# Interface mutations in an antibody Fv against a Methanomicrobiales response regulator

The starting design was an antibody Fv directed at a Methanomicrobiales response regulator with CheY-like receiver, AAA-type ATPase and DNA-binding domains. The target sequence may cover only one domain.

Target: MAGKAKILLMDDEQIILDVTNEVLAFLGYDVMFAQDGAAAVELYRREKEAGAPFDAVILDLSVPEGMGGKEAMQKLREYDPSVKAIVSSGYANDPAVTAYSDYGFSAKLTKPYKITDLKATLEELLKK

Starting design: VH: QVQLVQSGAEVKKPGSSVKVSCKASGGIDDFVINSWVRQAPGQGLEYLGEVLSYSNTANYNKKFKGRVTITADKSTSTAYMELSSLRSEDTAVYYCARGEIDLGEPYGTFEYWGQGTMVTVSS VL: DVVMTQSPLSLPVTLGQPASISCRSSQSLQRGGGRASLNWFQQRPGQSPRRLIYKVPIRDSGVPDRFSGSGSGTDFTLKISRVEAEDVGVYYCMQSLQRNGTFGQGTKLEIK

Structure prediction before any mutation:
């Protein structure tokens, strides 16, 4: 894509943020991070209001000491019904994963996943 | 097919250091984890640490913290492990291992193994 | 640190019979997609370890289908449906849930 697509990555684990950022940059994306859902929602809003909106968000469901991806998705949809979001989780049986579209997510990535899975999911989500 | 070739056996005196190399052939250089594991004679496997080749982020088993240094040189596809302040209980075969990362869980699962390097520490 | 406990530590088996090795973790290793952060290695006498199963239950390419990994949560099993002479060696489980991977003590498989 010309003018690199911009991704918001939310996960409470710094090593996951560091590694996934490096992979996303390799795949040709611009990336910003949040360590919990509240920070993700605030950053999403701030960047959209500044005229530099995210093209997609990746939300981890589980954030032990903060807002998780489920609540974050709810708040994002209230703010921007057109948000494109991927749910990321190590718990494949959570309803937010098995029925992800009912929670407003556009796709899922169950941990652990390969670089090719991330690439394919983003390409499909960002088609056109 | 990845092959890992380690440097040769070493005999060391207590208090010295050893540096073992591990050269990969077969072209997995992006987004890999270079790990090190040792095995004392007649004993099980013990994790020493690993380095993410892309970010140069290293992690060490706290048991060895301060004595182990793990590095990688992407230009030569070679990983290194240095163990300092050697003791007789450090006598072991030292293995390198390597694998592609899995996102969301970017820790070594040791897909490929080197042939091992015997390090003997004796006075 | 996650503690990994294998049993038995010594496993004499009659050629052609099944073998089963247990691995228990001090905390859940359960992950998505029916997978767990539990890996199995084989070390034949005088050789380097070889990965058999990673992120249970995924069998590595080139590993015979008589090897299978199963389990969830904290309890895992490596099964060999029919033991062959080449299966002699030590088998290790290892967790990859955390940065500091830890191994079980090993299970020595011998032909009686």
């Amino acid at each position: 894509m010309a003018g690199k697509a911009k991704i918001l990555l939310m996960d409470d684990e710094q090593i996951i943020l560091d590694v996934t950022n490096e992979v996303l940059a390799f795949l040709g994306y611009d990336v910003m991070f949040a360590q919990d859902g509240a920070a993700a929602v605030e950053l999403y809003r701030r960047e959209k209001e500044a005229g530099a909106p995210f093209d997609a968000v990746i939300l981890d469901l589980s954030v032990p000491e903060g807002m998780g991806g489920k609540e974050a998705m709810q708040k994002l949809r209230e703010y921007d019904p057109s948000v494109k979001a991927i749910v990321s989780s190590g718990y494949a049986n959570d309803p937010a994963v098995t029925a992800y579209s009912d929670y407003g997510f556009s796709a899922k990535l169950t941990k652990p996943y390969k670089i090719t899975d991330l690439k394919a999911t983003l390409e499909e989500l960002l088609k056109k | 097919q990845v092959q890992l070739v380690q440097s040769g056996a070493e005999v060391k005196k207590p208090g010295s250091s050893v540096k073992v190399s591990c050269k990969a052939s077969g072209g997995i250089d992006d987004f890999v984890i270079n790990s090190w594991v040792r095995q004392a004679p007649g004993q099980g496997l013990e994790y020493l640490g690993e380095v993410l080749s892309y970010s140069n982020t290293a992690n060490y088993n706290k048991k060895f913290k301060g004595r182990v240094t793990i590095t990688a040189d992407k230009s030569t596809s070679t990983a290194y492990m240095e163990l300092s302040s050697l003791r007789s209980e450090d006598t072991a075969v030292y293995y390198c291992a390597r694998g592609e990362i899995d996102l969301g869980e970017p820790y070594g699962t040791f897909e490929y193994w080197g042939q091992g390097t015997m390090v003997t520490v004796s006075s | 640190d996650v503690v990994m406990t294998q049993s038995p530590l010594s496993l004499p088996v009659t050629l052609g019979q099944p073998a089963s090795i247990s691995c228990r973790s001090s905390q859940s290793l359960q992950r998505g997609g029916g997978r767990a952060s539990l890996n199995w290695f084989q070390q034949r006498p005088g050789q380097s370890p070889r990965r058999l199963i990673y992120k249970v239950p995924i069998r590595d390419s080139g590993v015979p289908d008589r090897f299978s990994g199963s389990g969830s949560g904290t309890d895992f099993t490596l099964k060999i449906s029919r033991v062959e002479a080449e299966d002699v060696g030590v088998y290790y489980c290892m967790q990859s849930l955390q940065r500091n991977g830890t191994f079980g003590q090993g299970t020595k498989l011998e032909i009686k």

All structures and binding changes were computed, not measured. Binder residues carry the prefix H: (heavy) or L: (light), target residues carry none, and numbering is sequential along each chain.

CDR-H3 formed the center of the interface. H:L103 lay against V23, Y113, I115 and L118 and made a backbone hydrogen bond with Y113, while H:P106 and H:Y107 covered I15. CDR-H1 and CDR-H2 met the helix bearing E22 and F26, and CDR-L1 reached G90.

## H:I101V, H:L103D, L:G32I and L:R35E

H:L103 occupied the hydrophobic patch around V23, and L:G32 made a backbone hydrogen bond with G90. H:I101 grazed V19, and L:R35 grazed P112. Carrying these mutations, the binder was predicted to interact far more weakly than the starting design. It could not be placed reliably. Burying aspartate among nonpolar side chains was a plausible cause, although no mutation was isolated.

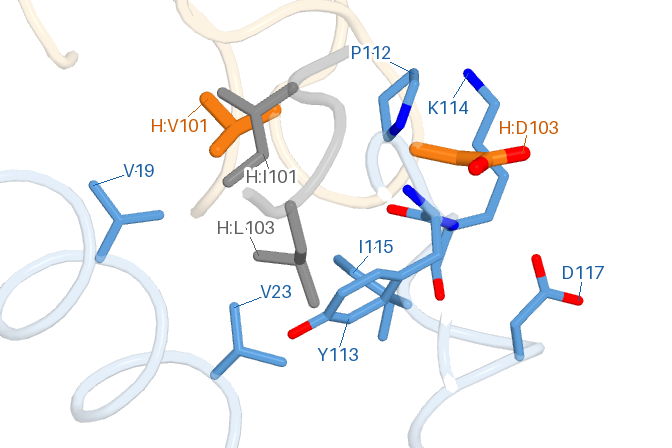
H:L103D and H:I101V are overlaid on the earlier pose near V19, V23, Y113 and I115, with old side chains gray, new ones orange and target residues blue. In every panel, a dashed line is a polar contact in that particular model; the discussion ignores those that don't recur across predictions.

## H:F31M, H:D102S, H:E105L and L:R31K

H:F31 contacted V23, F26 and I115, and L:R31 skimmed G90. H:D102 and H:E105 rested on P112, the former also pairing with K114. When these mutations were introduced, predicted affinity fell sharply. The pose shifted, bringing H:M31 against K114 and I115 and L:K31 against E13. Both new CDR-H3 residues kept P112, but H:S102 lacked the salt bridge and H:P106 left V19. Losing the aromatic ring may have helped unsettle the interface.

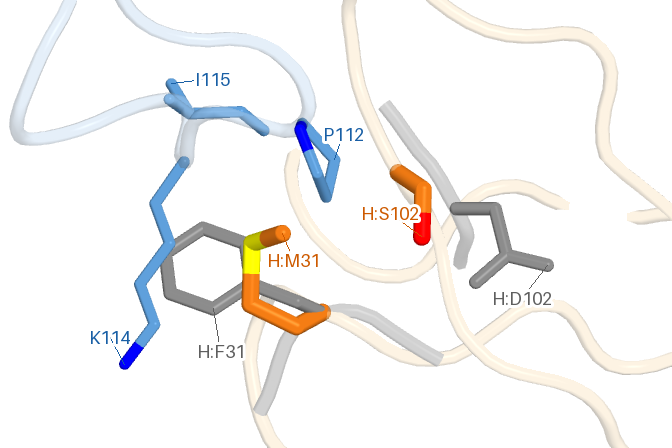
H:F31M and H:D102S appear near P112, K114 and I115, with the old binder overlaid on the new pose.

## H:S55G, H:I101V, H:L103R and L:G32L

H:S55 and H:I101 had marginal contact with E22 and V19, respectively, while H:L103 filled the hydrophobic patch and L:G32 bonded to G90. This combination was expected to weaken binding greatly. No dependable pose emerged. As with aspartate, the patch probably disfavored a charge, though the other mutations may have contributed.

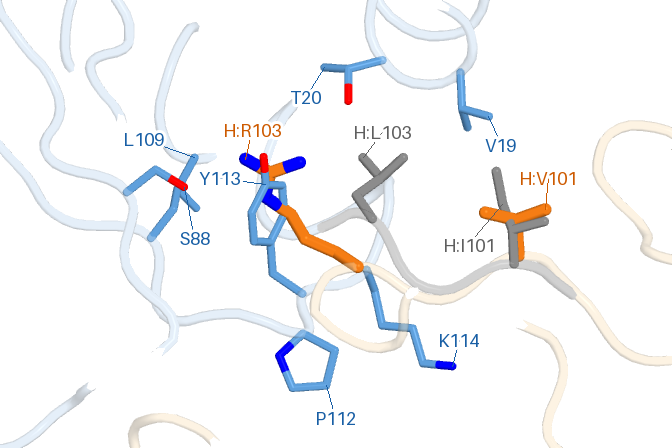
H:L103R and H:I101V are overlaid on the earlier pose near V19, T20 and Y113.

## H:F31Y

H:F31 lay against V23, F26 and I115. The predicted binding outlook for H:F31Y was positive, and this mutant became the current lead. H:Y31 contacted I115 and T116, H:Y54 gained I115, and L:R35 hydrogen-bonded to the K111 backbone. The hydroxyl may have suited the more polar surroundings of T116 while the ring preserved packing.

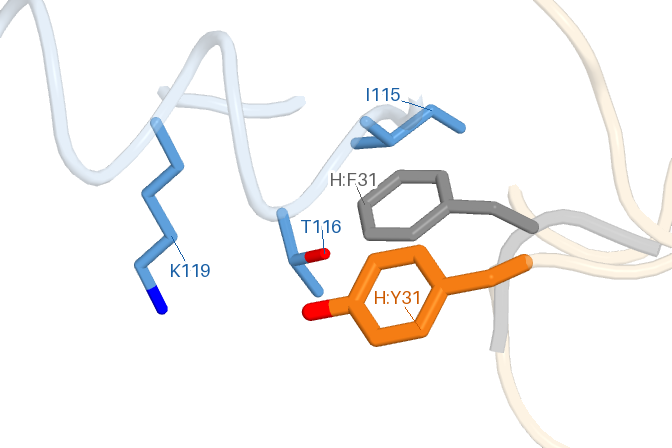
H:F31Y appears near I115, T116 and K119, with the old binder overlaid on the new pose.

## H:G104V

H:G104 only brushed I16 and K111. In short, H:G104V was predicted to bind far worse than the current lead. Valine contacted K111 and Y113, but L:G33 lost a backbone hydrogen bond with G90. A branched side chain probably crowded this site or restricted a loop shape that glycine allowed.

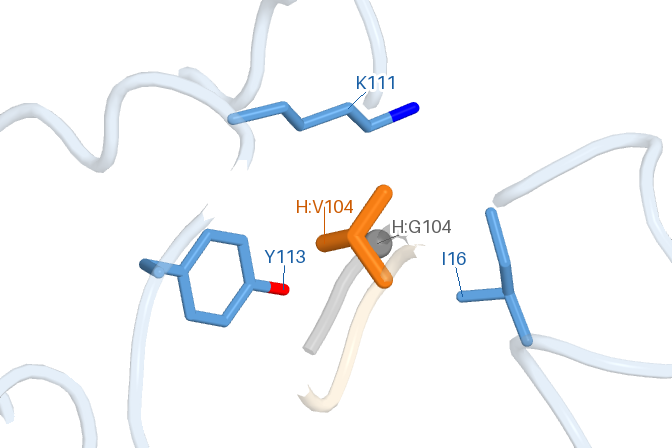
H:G104V is shown with I16, K111 and Y113.

## H:Y54R, H:D102N, L:R31E and L:R35L

H:Y54 hydrogen-bonded to E22 and covered V23, F26 and I115. H:D102 paired with K114, L:R31 with E13, and L:R35 bonded to the K111 backbone. With these mutations, the modelled interaction was far weaker than the current lead's. In a shifted pose, those polar bonds disappeared and H:R54 merely grazed E22 and F26, although H:N102 kept P112. Lost aromatic packing and a charge reversal near E13 were both plausible causes.

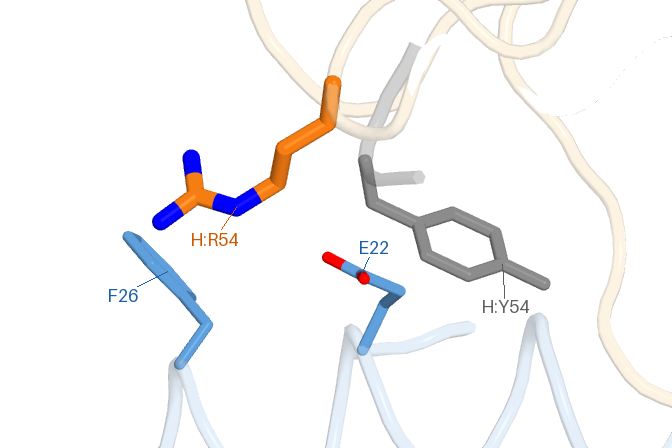
H:Y54R appears near E22 and F26, with the old binder overlaid on the new pose.

## H:Y54F and H:L103I

H:Y54 and H:L103 both touched V23 and I115, and hydrogen-bonded to E22 and Y113, respectively. When both were mutated, predicted affinity roughly held, and the current lead was retained. H:F54 kept its packing without the hydrogen bond, and H:I103 kept the backbone bond while exchanging L118 for T20. Nonpolar bulk appeared to matter more than the hydroxyl or the exact branching.

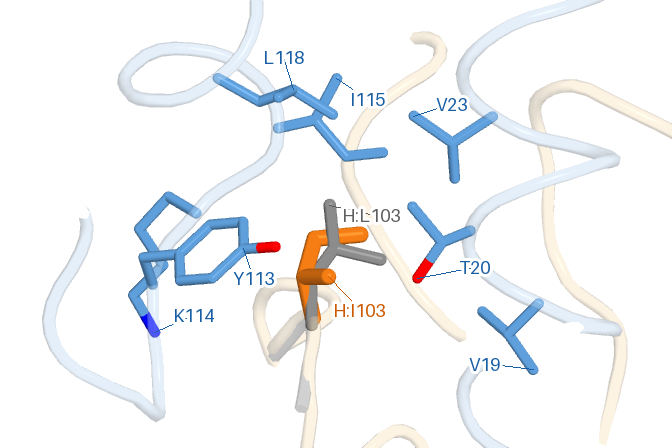
H:L103I is shown with T20, V23, Y113, I115 and L118.

## H:E100W

H:E100 formed a salt bridge with K114. H:E100W was expected to weaken binding substantially. Tryptophan still lay against K114 but could not pair with its charge, suggesting that the carboxylate mattered more than contact alone.

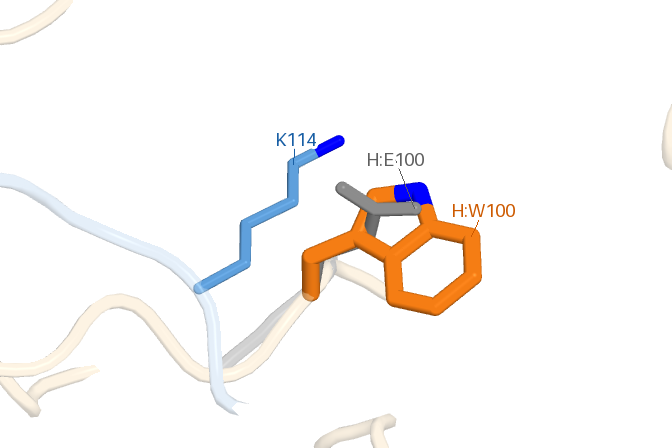
H:E100W is shown with K114.

## H:D102E, H:E105L, L:G32K and L:G33Y

H:D102 and H:E105 touched P112, with H:D102 also bridging to K114. L:G32 skimmed G90 and Y91, and L:G33 made a backbone bond with G90. The computed binding outlook was positive, and this mutant, which retained H:F31Y, became the current lead.

L:K32 formed salt bridges with D11, D12 and D60, despite lying near the like-charged K111. L:Y33 hydrogen-bonded to D60 and spread over S89, G90 and Y91, and both residues bonded to the S62 backbone. H:E102 and H:L105 kept P112, but H:E102 made no salt bridge. Engaging the acidic cluster probably outweighed that loss, although the light-chain mutations were not tested apart from the others.

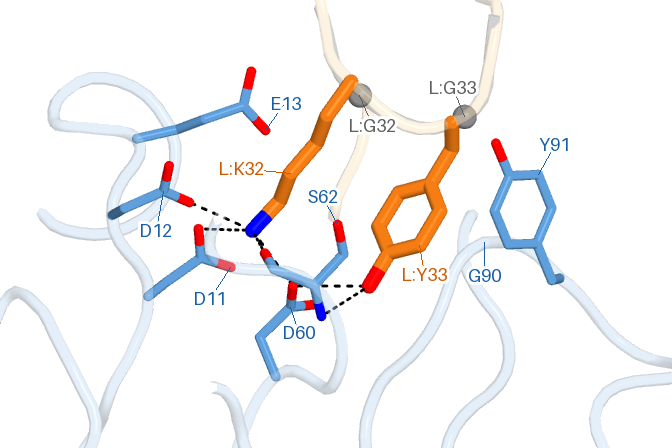
L:G33Y and L:G32K appear near D11, D12, D60, S62 and Y91, with the old binder overlaid on the new pose.

## L:K32V and L:Y33L

L:K32 and L:Y33 engaged the acidic cluster and S62. In brief, the prediction was worse binding. L:V32 only brushed E13 and I16, while L:L33 touched G90, Y91 and K111 without hydrogen bonds. CDR-H3 also lost some packing at I15 and V19. This supported a polar role for the pair, without separating their contributions.

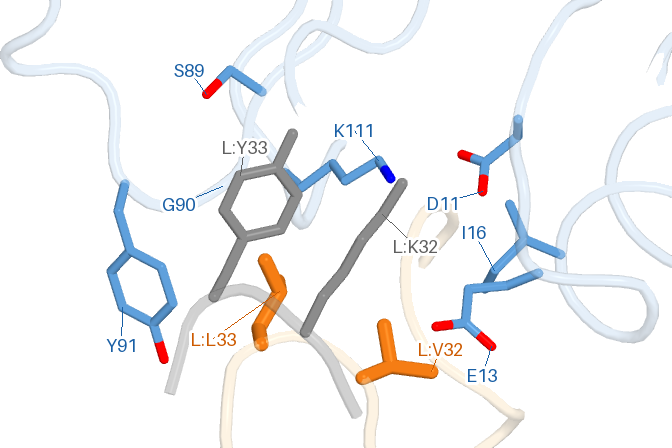
L:Y33L and L:K32V are shown with D11, E13, G90, Y91 and K111.

## H:D30E and H:S55N

Neither H:D30 nor H:S55 had persistent target contact in the current lead. Carrying both mutations, the binder formed a stronger predicted interaction and became the current lead. The new residues also made no stable contact, and H:L105 left P112. The contacts did not explain the gain.

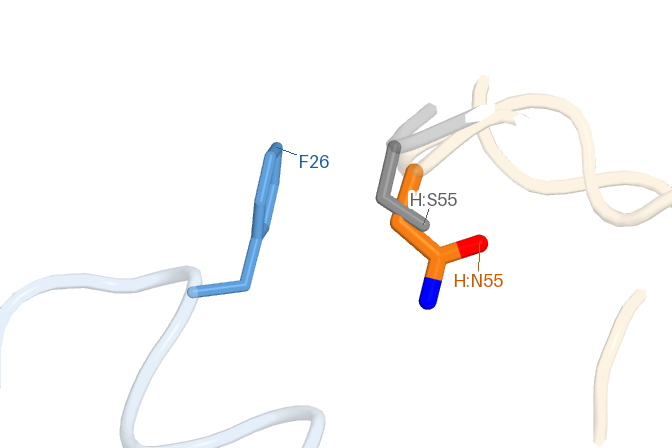
H:S55N is shown with F26.

## H:L103I and L:A36N

H:L103 contacted V23, Y113, I115 and L118, whereas L:A36 had no regular partner. With these mutations in place, computed affinity stayed about level, and neither was kept. H:I103 retained only Y113, including the backbone bond, and L:N36 remained unengaged. Preserving that bond and a nonpolar side chain may have sufficed.

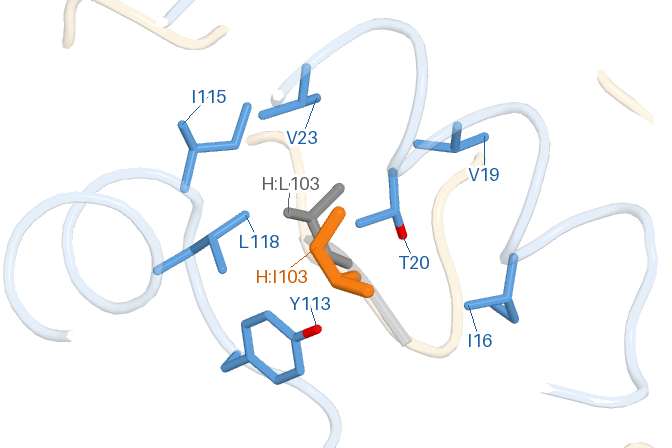
H:L103I is shown with V19, V23, Y113 and I115.

## H:T57K and H:E100D

H:T57 made no lasting contact, and H:E100 paired with K114. These mutations were expected to weaken binding. H:K57 found no partner, H:D100 kept the salt bridge, and L:R35 bonded to the K111 backbone. The shorter acid may have paired less favorably, but the contacts gave no clear explanation.

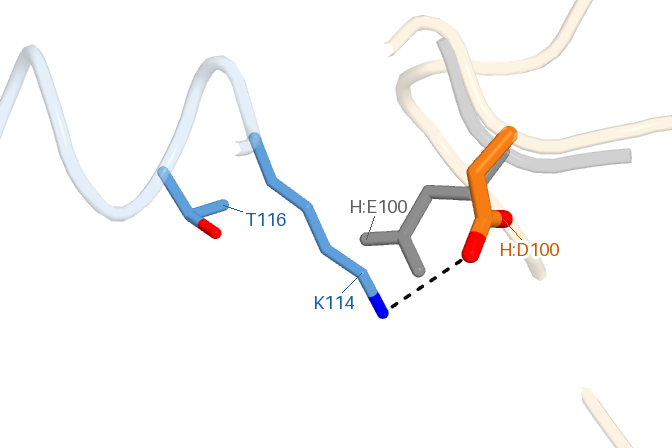
H:E100D is shown with K114 and T116.

## H:T57K and H:L103I

H:T57 was unengaged, and H:L103 sat in the hydrophobic patch. The predicted binding outlook was about neutral, so the current lead stood. H:K57 formed a salt bridge with E22, and H:I103 contacted I16, T20 and Y113 with its backbone bond intact. Desolvation may have offset the new charge pair. Tolerance of H:T57K here pointed tentatively to H:E100D as the liability in the preceding mutant.

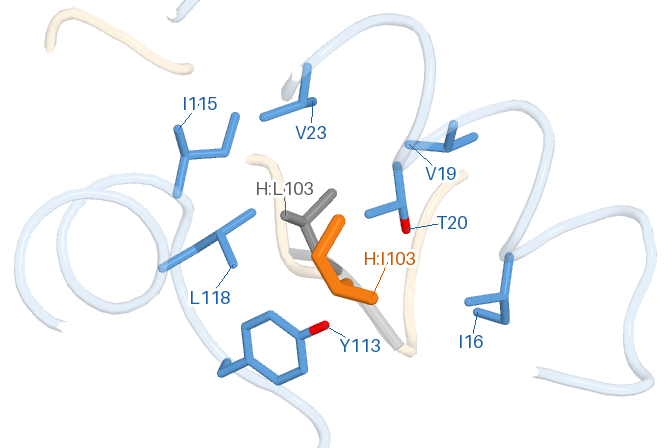
H:L103I is shown with I16, T20, V23 and Y113.

## Final design

The best design combined H:D30E, H:F31Y, H:S55N, H:D102E, H:E105L, L:G32K and L:G33Y. It had a confidently modelled interface and was predicted to bind far better than the starting design.

Final sequence: VH: QVQLVQSGAEVKKPGSSVKVSCKASGGIDEYVINSWVRQAPGQGLEYLGEVLSYNNTANYNKKFKGRVTITADKSTSTAYMELSSLRSEDTAVYYCARGEIELGLPYGTFEYWGQGTMVTVSS VL: DVVMTQSPLSLPVTLGQPASISCRSSQSLQRKYGRASLNWFQQRPGQSPRRLIYKVPIRDSGVPDRFSGSGSGTDFTLKISRVEAEDVGVYYCMQSLQRNGTFGQGTKLEIK

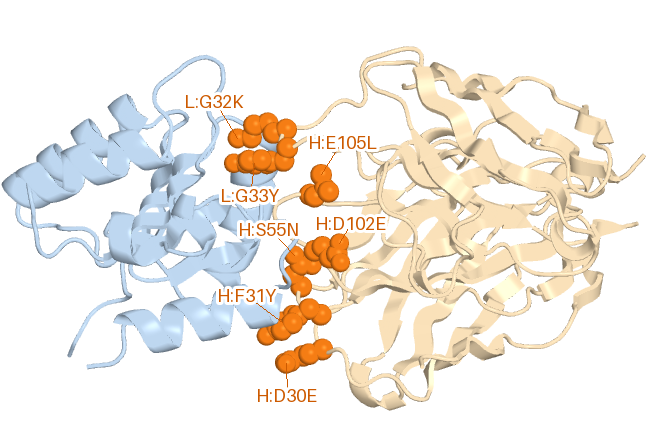
The final complex is shown with the target pale blue, the binder pale orange and the mutated side chains as orange spheres.

The predictions favored a binder that spanned the hydrophobic patch around V23 and I115 and the acidic cluster of D11, D12 and D60. On the hydrophobic side, they preferred leucine or isoleucine at H:103 with its backbone bond to Y113, tyrosine at H:31 and an aromatic ring at H:54. Nearby, they favored glycine at H:104 and glutamate at H:100, opposite K114. On the acidic side, they favored lysine at L:32 together with tyrosine at L:33, with L:R31 retained beside E13.

They argued against valine at H:104, tryptophan at H:100 and an aliphatic pair at L:32 and L:33. Charge at H:103, arginine at H:54 and an acid at L:31 also appeared best avoided, although each was seen only alongside other mutations.